# Designing a minibinder for lumazine synthase

How can a small protein cover a surface where exposed hydrocarbon lies among charged side chains and backbone groups that need hydrogen-bond partners? That was the problem posed by this site on 6,7-dimethyl-8-ribityllumazine synthase from Alphaproteobacteria. All structures and binding effects described here were computed, not measured.

Target sequence: MIKRKVLLVVANYYNDIADDLVSGALKYINSNETIDDTFKIEHSIQKVPGAFEIPFIISSKRNLYDGFIALGCIIKGETYHFEVISNEVTRKLMDLSIDINKPIGFGLLTCHNKKQAKERSDPDKGNKGAEAAIGCFSGLFPKYING

The starting binder had 65 residues and presented three strands and a helix.

Starting sequence: MSDRDIPVEVRQKGDNFWLLARFKDADGSPESALVMVRRRRGESDAATVRRGRRQVIALARRMAA

Predicted starting complex, target first:
Amino acid sequence: MIKRKVLLVVANYYNDIADDLVSGALKYINSNETIDDTFKIEHSIQKVPGAFEIPFIISSKRNLYDGFIALGCIIKGETYHFEVISNEVTRKLMDLSIDINKPIGFGLLTCHNKKQAKERSDPDKGNKGAEAAIGCFSGLFPKYING
Amino acid sequence: MSDRDIPVEVRQKGDNFWLLARFKDADGSPESALVMVRRRRGESDAATVRRGRRQVIALARRMAA
Repeated sequence: MIKRKVLLVVANYYNDIADDLVSGALKYINSNETIDDTFKIEHSIQKVPGAFEIPFIISSKRNLYDGFIALGCIIKGETYHFEVISNEVTRKLMDLSIDINKPIGFGLLTCHNKKQAKERSDPDKGNKGAEAAIGCFSGLFPKYING
Repeated sequence: MSDRDIPVEVRQKGDNFWLLARFKDADGSPESALVMVRRRRGESDAATVRRGRRQVIALARRMAA
């Protein structure tokens, strides 16, 4: 059985939102812990204060994991350049994924307010944490395996 | 958001392809979805990109809902 290690890097400035994102991602990971008796998925979680710290942590640990899941939340009105910051972190994560040649699932919420963030992060509603895990898993396995 | 109008940026390095979809959700918030797919044995570049586009657009539609 081939092991694949995934690091969840979680910006937990909004603790309840971050917890829901992690919960959704872990439910997906745990439901896919073994793939056809070929792969076993192992995960670790690292919390950081904010979204800008995520690329640094992934880069510093690039050789310890096969894939990464970036989780966090940015709320409009608490950041003057809401769209610019969202786009900058997205571009950095894509560029980093290419540079390290490993998948980075993207689960950074960009919301107008906390109510929207709770709806999008809730594993029983938007479940964006699971979407980020799916994005990571799309590139986690060798090319001879579908998925 | 209905379909094929989501812009997708594609970048390639060796057998790996990154697909980035950028869009706005129902509330006008900027959103992004990113997948990395690997070329399968015997798969052309075009087929790999087509498969990756289906995956990233599926994620984008769920995020925009």

Each mutant was made from, and compared with, the best design so far, called the incumbent. Changes were carried forward only when a mutant replaced it.

## The strands over the target's Met94 helix

L20G+R41D was predicted to be strongly unfavorable for binding. Binder Leu20, on the second strand, had rested against target Thr90 and Met94, whereas loop residue Arg41 had only brushed the target. The mutant could not be placed reliably. Glycine removes packing surface and loosens strands, making L20G the likelier cause.

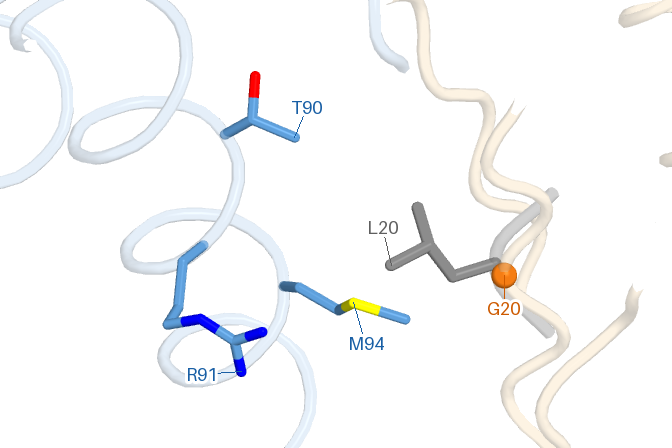
L20G beside target Thr90, Arg91 and Met94, with the old side chain gray, the new residue orange and target residues blue. The close-ups each come from a single predicted structure, whose polar contacts are dashed; the text follows the consensus of the predictions, so the two can differ.

E9Q+E31F showed a loss in predicted affinity. On the binder's first strand, Gln9 still touched target Met94 but lacked glutamate's salt bridge to target Arg91. On the third, Phe31 gave up a bridge to target Arg120 and found no steady partner. Either lost charge pair could have mattered.

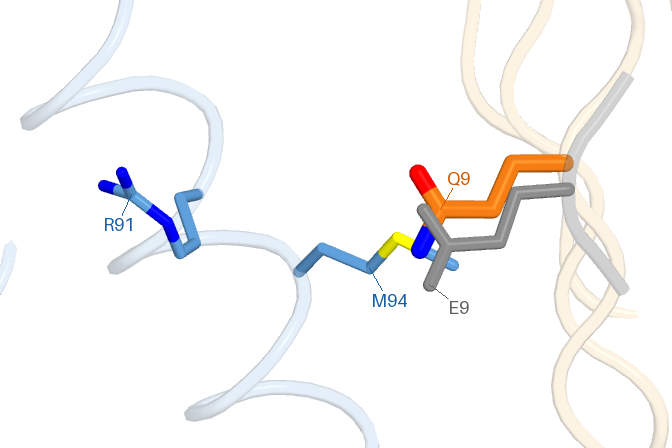
E9Q beside target Arg91 and Met94.

W18F+A26R moved predicted binding upward, and this mutant became the incumbent. Binder Phe18, on the second strand, kept tryptophan's packing against target Ser97, Ile98 and Asn101 without its hydrogen bond to Ser97. Nearby, binder Lys13 gained contacts with target Ile98, Asp99 and Asn101. Loop position 26 had no steady contact before or after, so the smaller ring may have helped by letting the strands settle.

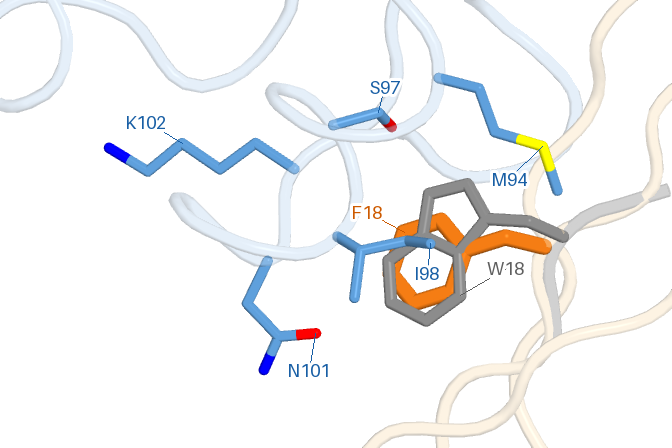
W18F among target Met94, Ser97, Ile98 and Asn101.

F18H+S32I behaved in the model as a severely compromised binder. Binder His18 added hydrogen bonds to target Ser97 and Asn101, and third-strand Ile32 reached target Thr90 as well as Phe106. However, binder Leu20 and Arg22 lost their hold on Thr90. The polar ring may have been costly to bury, or isoleucine may have displaced its neighbors.

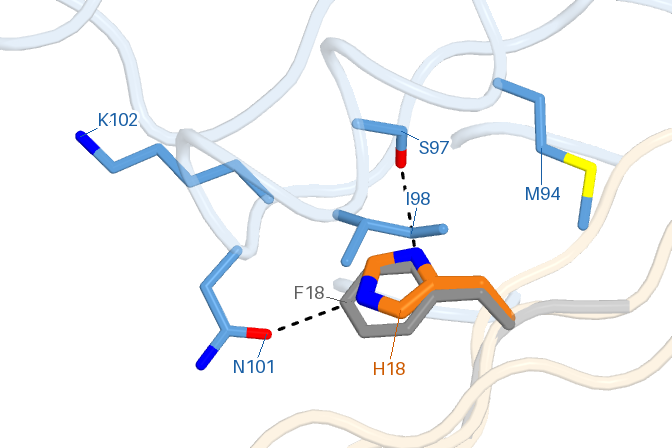
F18H among target Ser97, Ile98 and Asn101.

With R11I+K13L+S32L+L59S, the predicted interaction was badly undermined, and no dependable complex emerged. On the binder's first strand, Arg11 had paired with target Asp95, and Lys13 had bonded to the backbone of target Ile98 and Asp99. Hydrocarbon side chains can do neither. Added bulk beside target Phe106, or losing the binder's helical Leu59, could also have contributed.

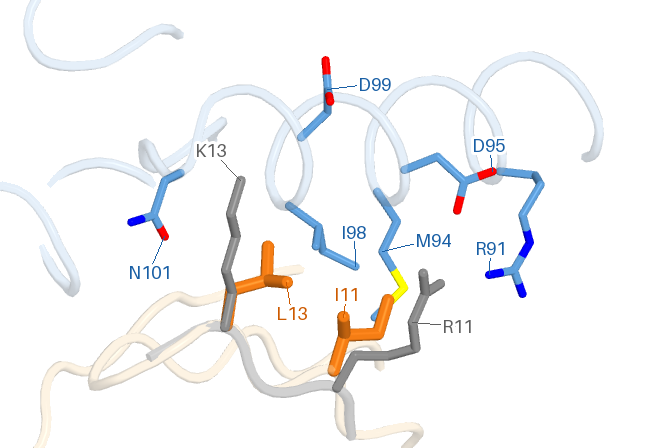
R11I+K13L, laid onto the earlier design's pose, near target Met94, Asp95, Ile98 and Asp99.

## The third strand and its flanking loops

L19F+S29N was favorable for predicted binding, and both changes were kept. Binder Ser29 had hydrogen-bonded to target His112 and the Thr110 backbone. Asn29 packed against target Thr110 and Cys111 and bonded to Gln116 and to both backbone and side chain of His112. Since second-strand position 19 only grazed target Met94 either way, the amide's longer reach was the likelier benefit.

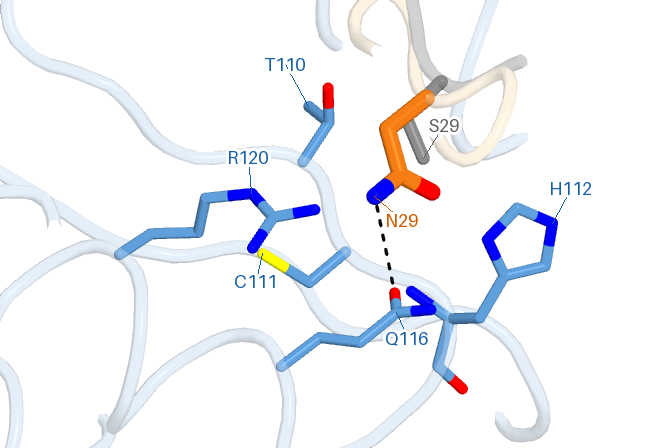
S29N beside target Thr110, Cys111, His112 and Gln116.

K13N+N29S+R38L+M63Q lost computed affinity. Binder Asn13 no longer bonded to the target backbone at Asp99, nor Ser29 at His112, nor Leu38 at Gly139 and Phe141. Binder Gln63 kept contact with target Lys128 and Glu131. The shared loss of backbone hydrogen bonds offered a plausible explanation.

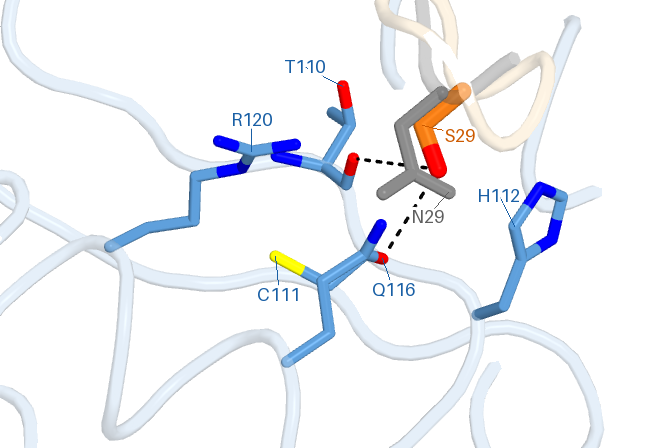
N29S beside target Thr110, His112 and Gln116.

For N29T+S32E+M36S+M63D, predicted binding went sharply downward, leaving no trustworthy arrangement to inspect. Binder Met36 had lain against target Lys102, Pro103 and Gly139, and helical Met63 against target Lys128 and Glu131. Shortening both, removing the binder's Asn29 amide and placing a charge near target Phe106 were all possible causes.

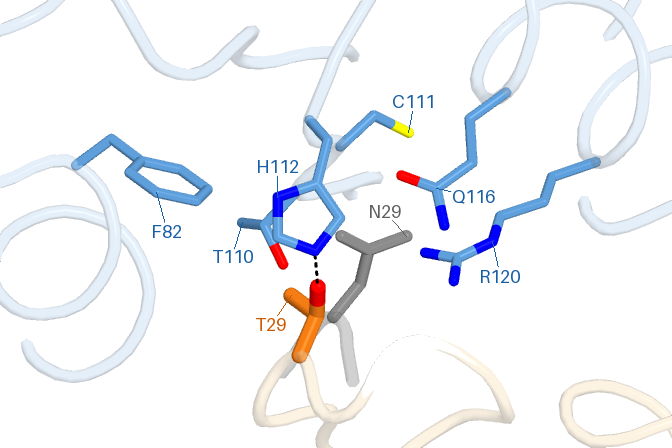
N29T near target Thr110, Cys111, His112 and Gln116.

R39K+R41E was modelled as equivalent to the incumbent, which stayed. These binder loop positions at most skimmed the target, around Lys143 and Gly147, which probably explained why even a charge reversal was tolerated.

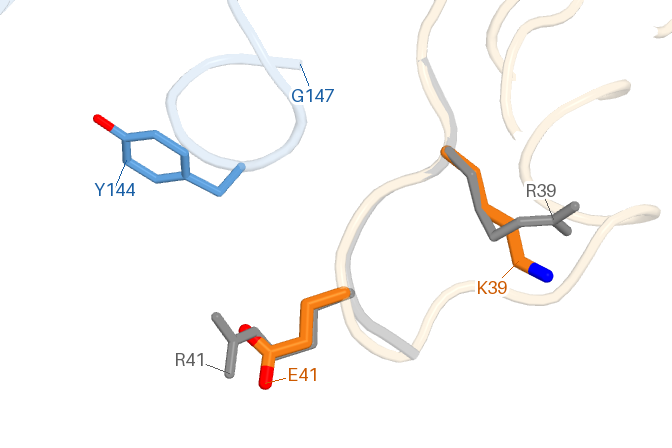
R39K+R41E near target Tyr144 and Gly147.

Owing to N29M+L59K, the computed interaction was greatly weakened. Binder Met29 reached additional target residues, Lys76 and Phe82, but lost the hydrogen bonds to His112 and Gln116. In the binder's helix, Leu59 had packed against target Glu131 and Ile134, while lysine scarcely made contact. A nearby opposite charge thus did not guarantee a salt bridge.

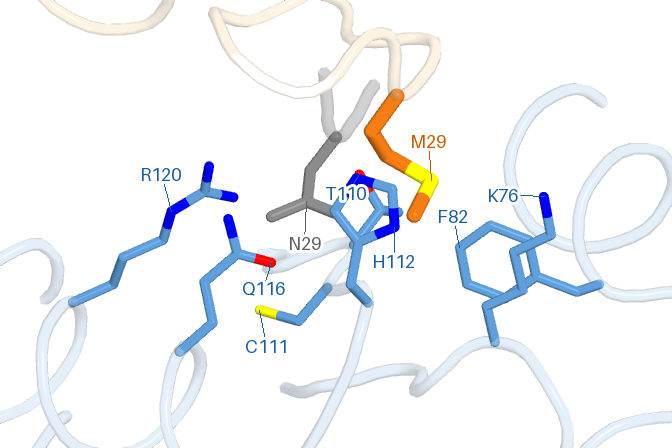
N29M among target Lys76, Phe82, His112 and Gln116.

## The patch around target Met94 and Phe106

F18S+L34D was highly unfavorable for predicted binding and yielded no convincing docked structure. Binder Phe18 had covered target Met94 and Ile98, and third-strand Leu34 had covered target Leu93, Met94 and Phe106. A small hydroxyl and a carboxylate were presumably poor partners for this greasy surface.

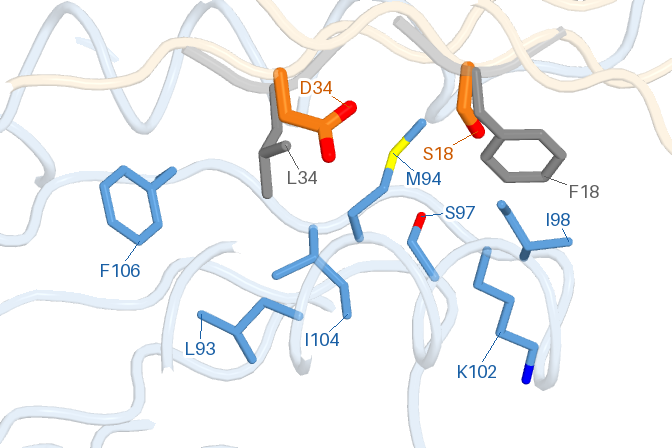
F18S+L34D, laid onto the earlier design's pose, near target Leu93, Met94, Ile98 and Phe106.

E9G+L34F suffered a large loss in expected affinity. Binder Phe34 touched the same residues as leucine, but Gly9 abandoned target Arg91 and Met94, and binder Arg11 and Phe18 also lost Met94. Either a loosened first strand or a bulky ring propping up the sheet could have uncovered that methionine.

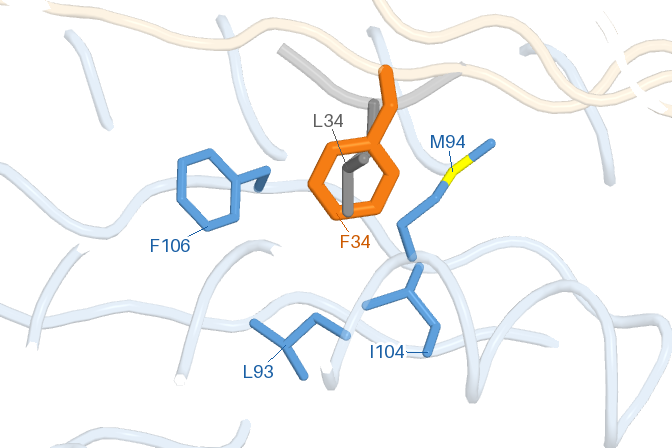
L34F against target Leu93, Met94 and Phe106.

## The polar rim and the strands leading to it

E9R+N29G+S32A+M63A sent predicted binding downward. Binder Arg9 bridged to target Asp95 instead of Arg91, and Ala32 retained target Phe106. Binder Gly29 and Ala63, however, barely reached their former partners, target His112 and Lys128 respectively. Those truncations may have outweighed the contacts gained.

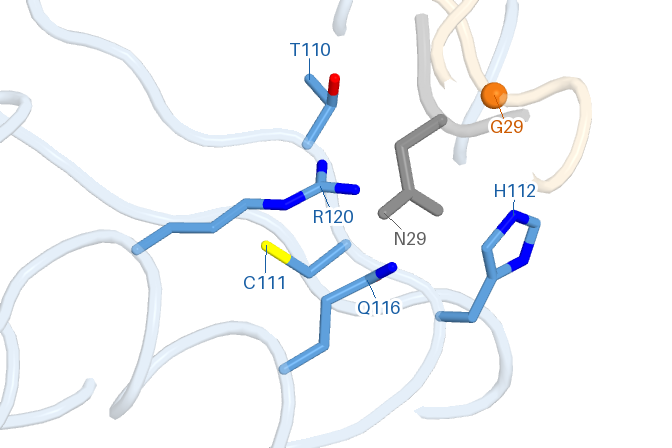
N29G beside target Thr110, His112 and Gln116.

P7D+P30K+E31Q+I57R behaved as an improved binder in the prediction and became the incumbent. On the binder's third strand, Lys30 gave up proline's packing against target Phe82, Glu83 and Thr110, along with a backbone hydrogen bond. Gln31 traded a salt bridge with target Lys128 for a hydrogen bond to the Thr110 backbone. Elsewhere, binder Arg26 paired with target Glu119, and binder Arg62 bonded through its backbone to Lys128. Binder positions 7 and 57 made no steady contact. This mixed exchange did not reveal which change helped.

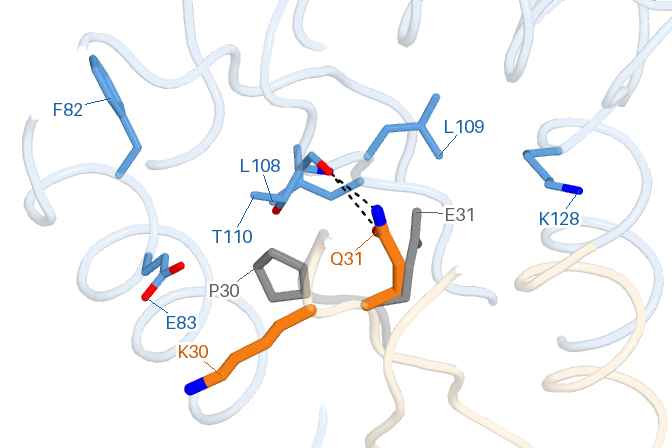
P30K+E31Q near target Phe82, Glu83, Thr110 and Lys128.

With L34Y+M36E, the modelled interaction was severely undermined, and the binder's placement became uncertain. Both changes replaced nonpolar third-strand side chains, with a bulky phenol facing target Leu93 and Phe106 and an acid facing target Lys102 and Pro103. Crowding and the cost of burying polar groups were plausible penalties.

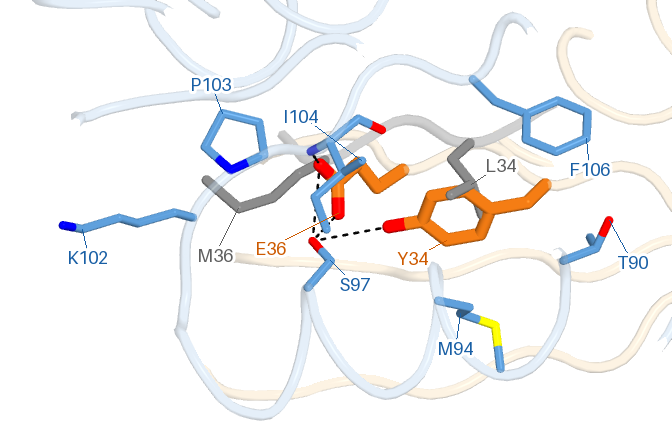
L34Y+M36E, laid onto the earlier design's pose, near target Met94, Lys102, Pro103 and Phe106.

R11K+D27N was about neutral for predicted binding and was not kept. Binder Lys11 still lay against target Met94 and Ile98, losing both the attraction to Asp95 and the close approach to like-charged Arg91. These effects may have cancelled. In the binder's loop, Asn27 replaced a salt bridge to target Arg120 with a hydrogen bond.

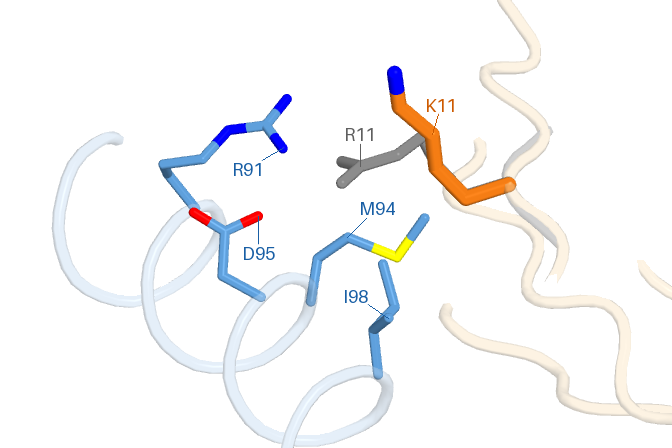
R11K beside target Arg91, Met94, Asp95 and Ile98.

## The interface as a whole

The best design carried P7D+W18F+L19F+A26R+S29N+P30K+E31Q+I57R and was predicted to bind far better than the start.

Final sequence: MSDRDIDVEVRQKGDNFFFLARFKDRDGNKQSALVMVRRRRGESDAATVRRGRRQVRALARRMAA

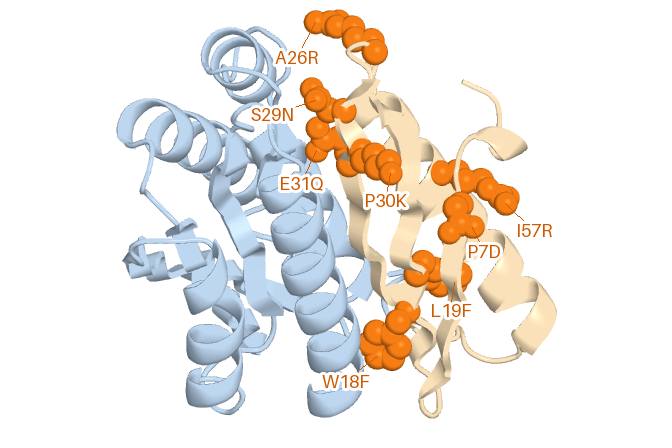
The final complex, with the target pale blue, the binder pale orange and side chains that differ from the start as orange spheres.

Because every mutant combined changes, preferences at single positions remained inferences. The predictions favored a nonpolar center of binder Phe18, Leu20 and Leu34 around target Met94, extended by binder Met36 at target Pro103, Leu59 at target Ile134 and Met63 at target Lys128. Around it they favored well-matched polar groups: binder Glu9 opposite target Arg91, the Asn29 amide at target His112 and Gln116, and long donors, binder Lys13 and Arg38, reaching the target backbone.

Binder loop positions 39 and 41 tolerated change, as did 11 and 27 with similar side chains. The predictions argued against glycine at contacting strand positions, anything bulkier than serine at 32, larger rings at 34, and polar or charged replacements in the nonpolar center.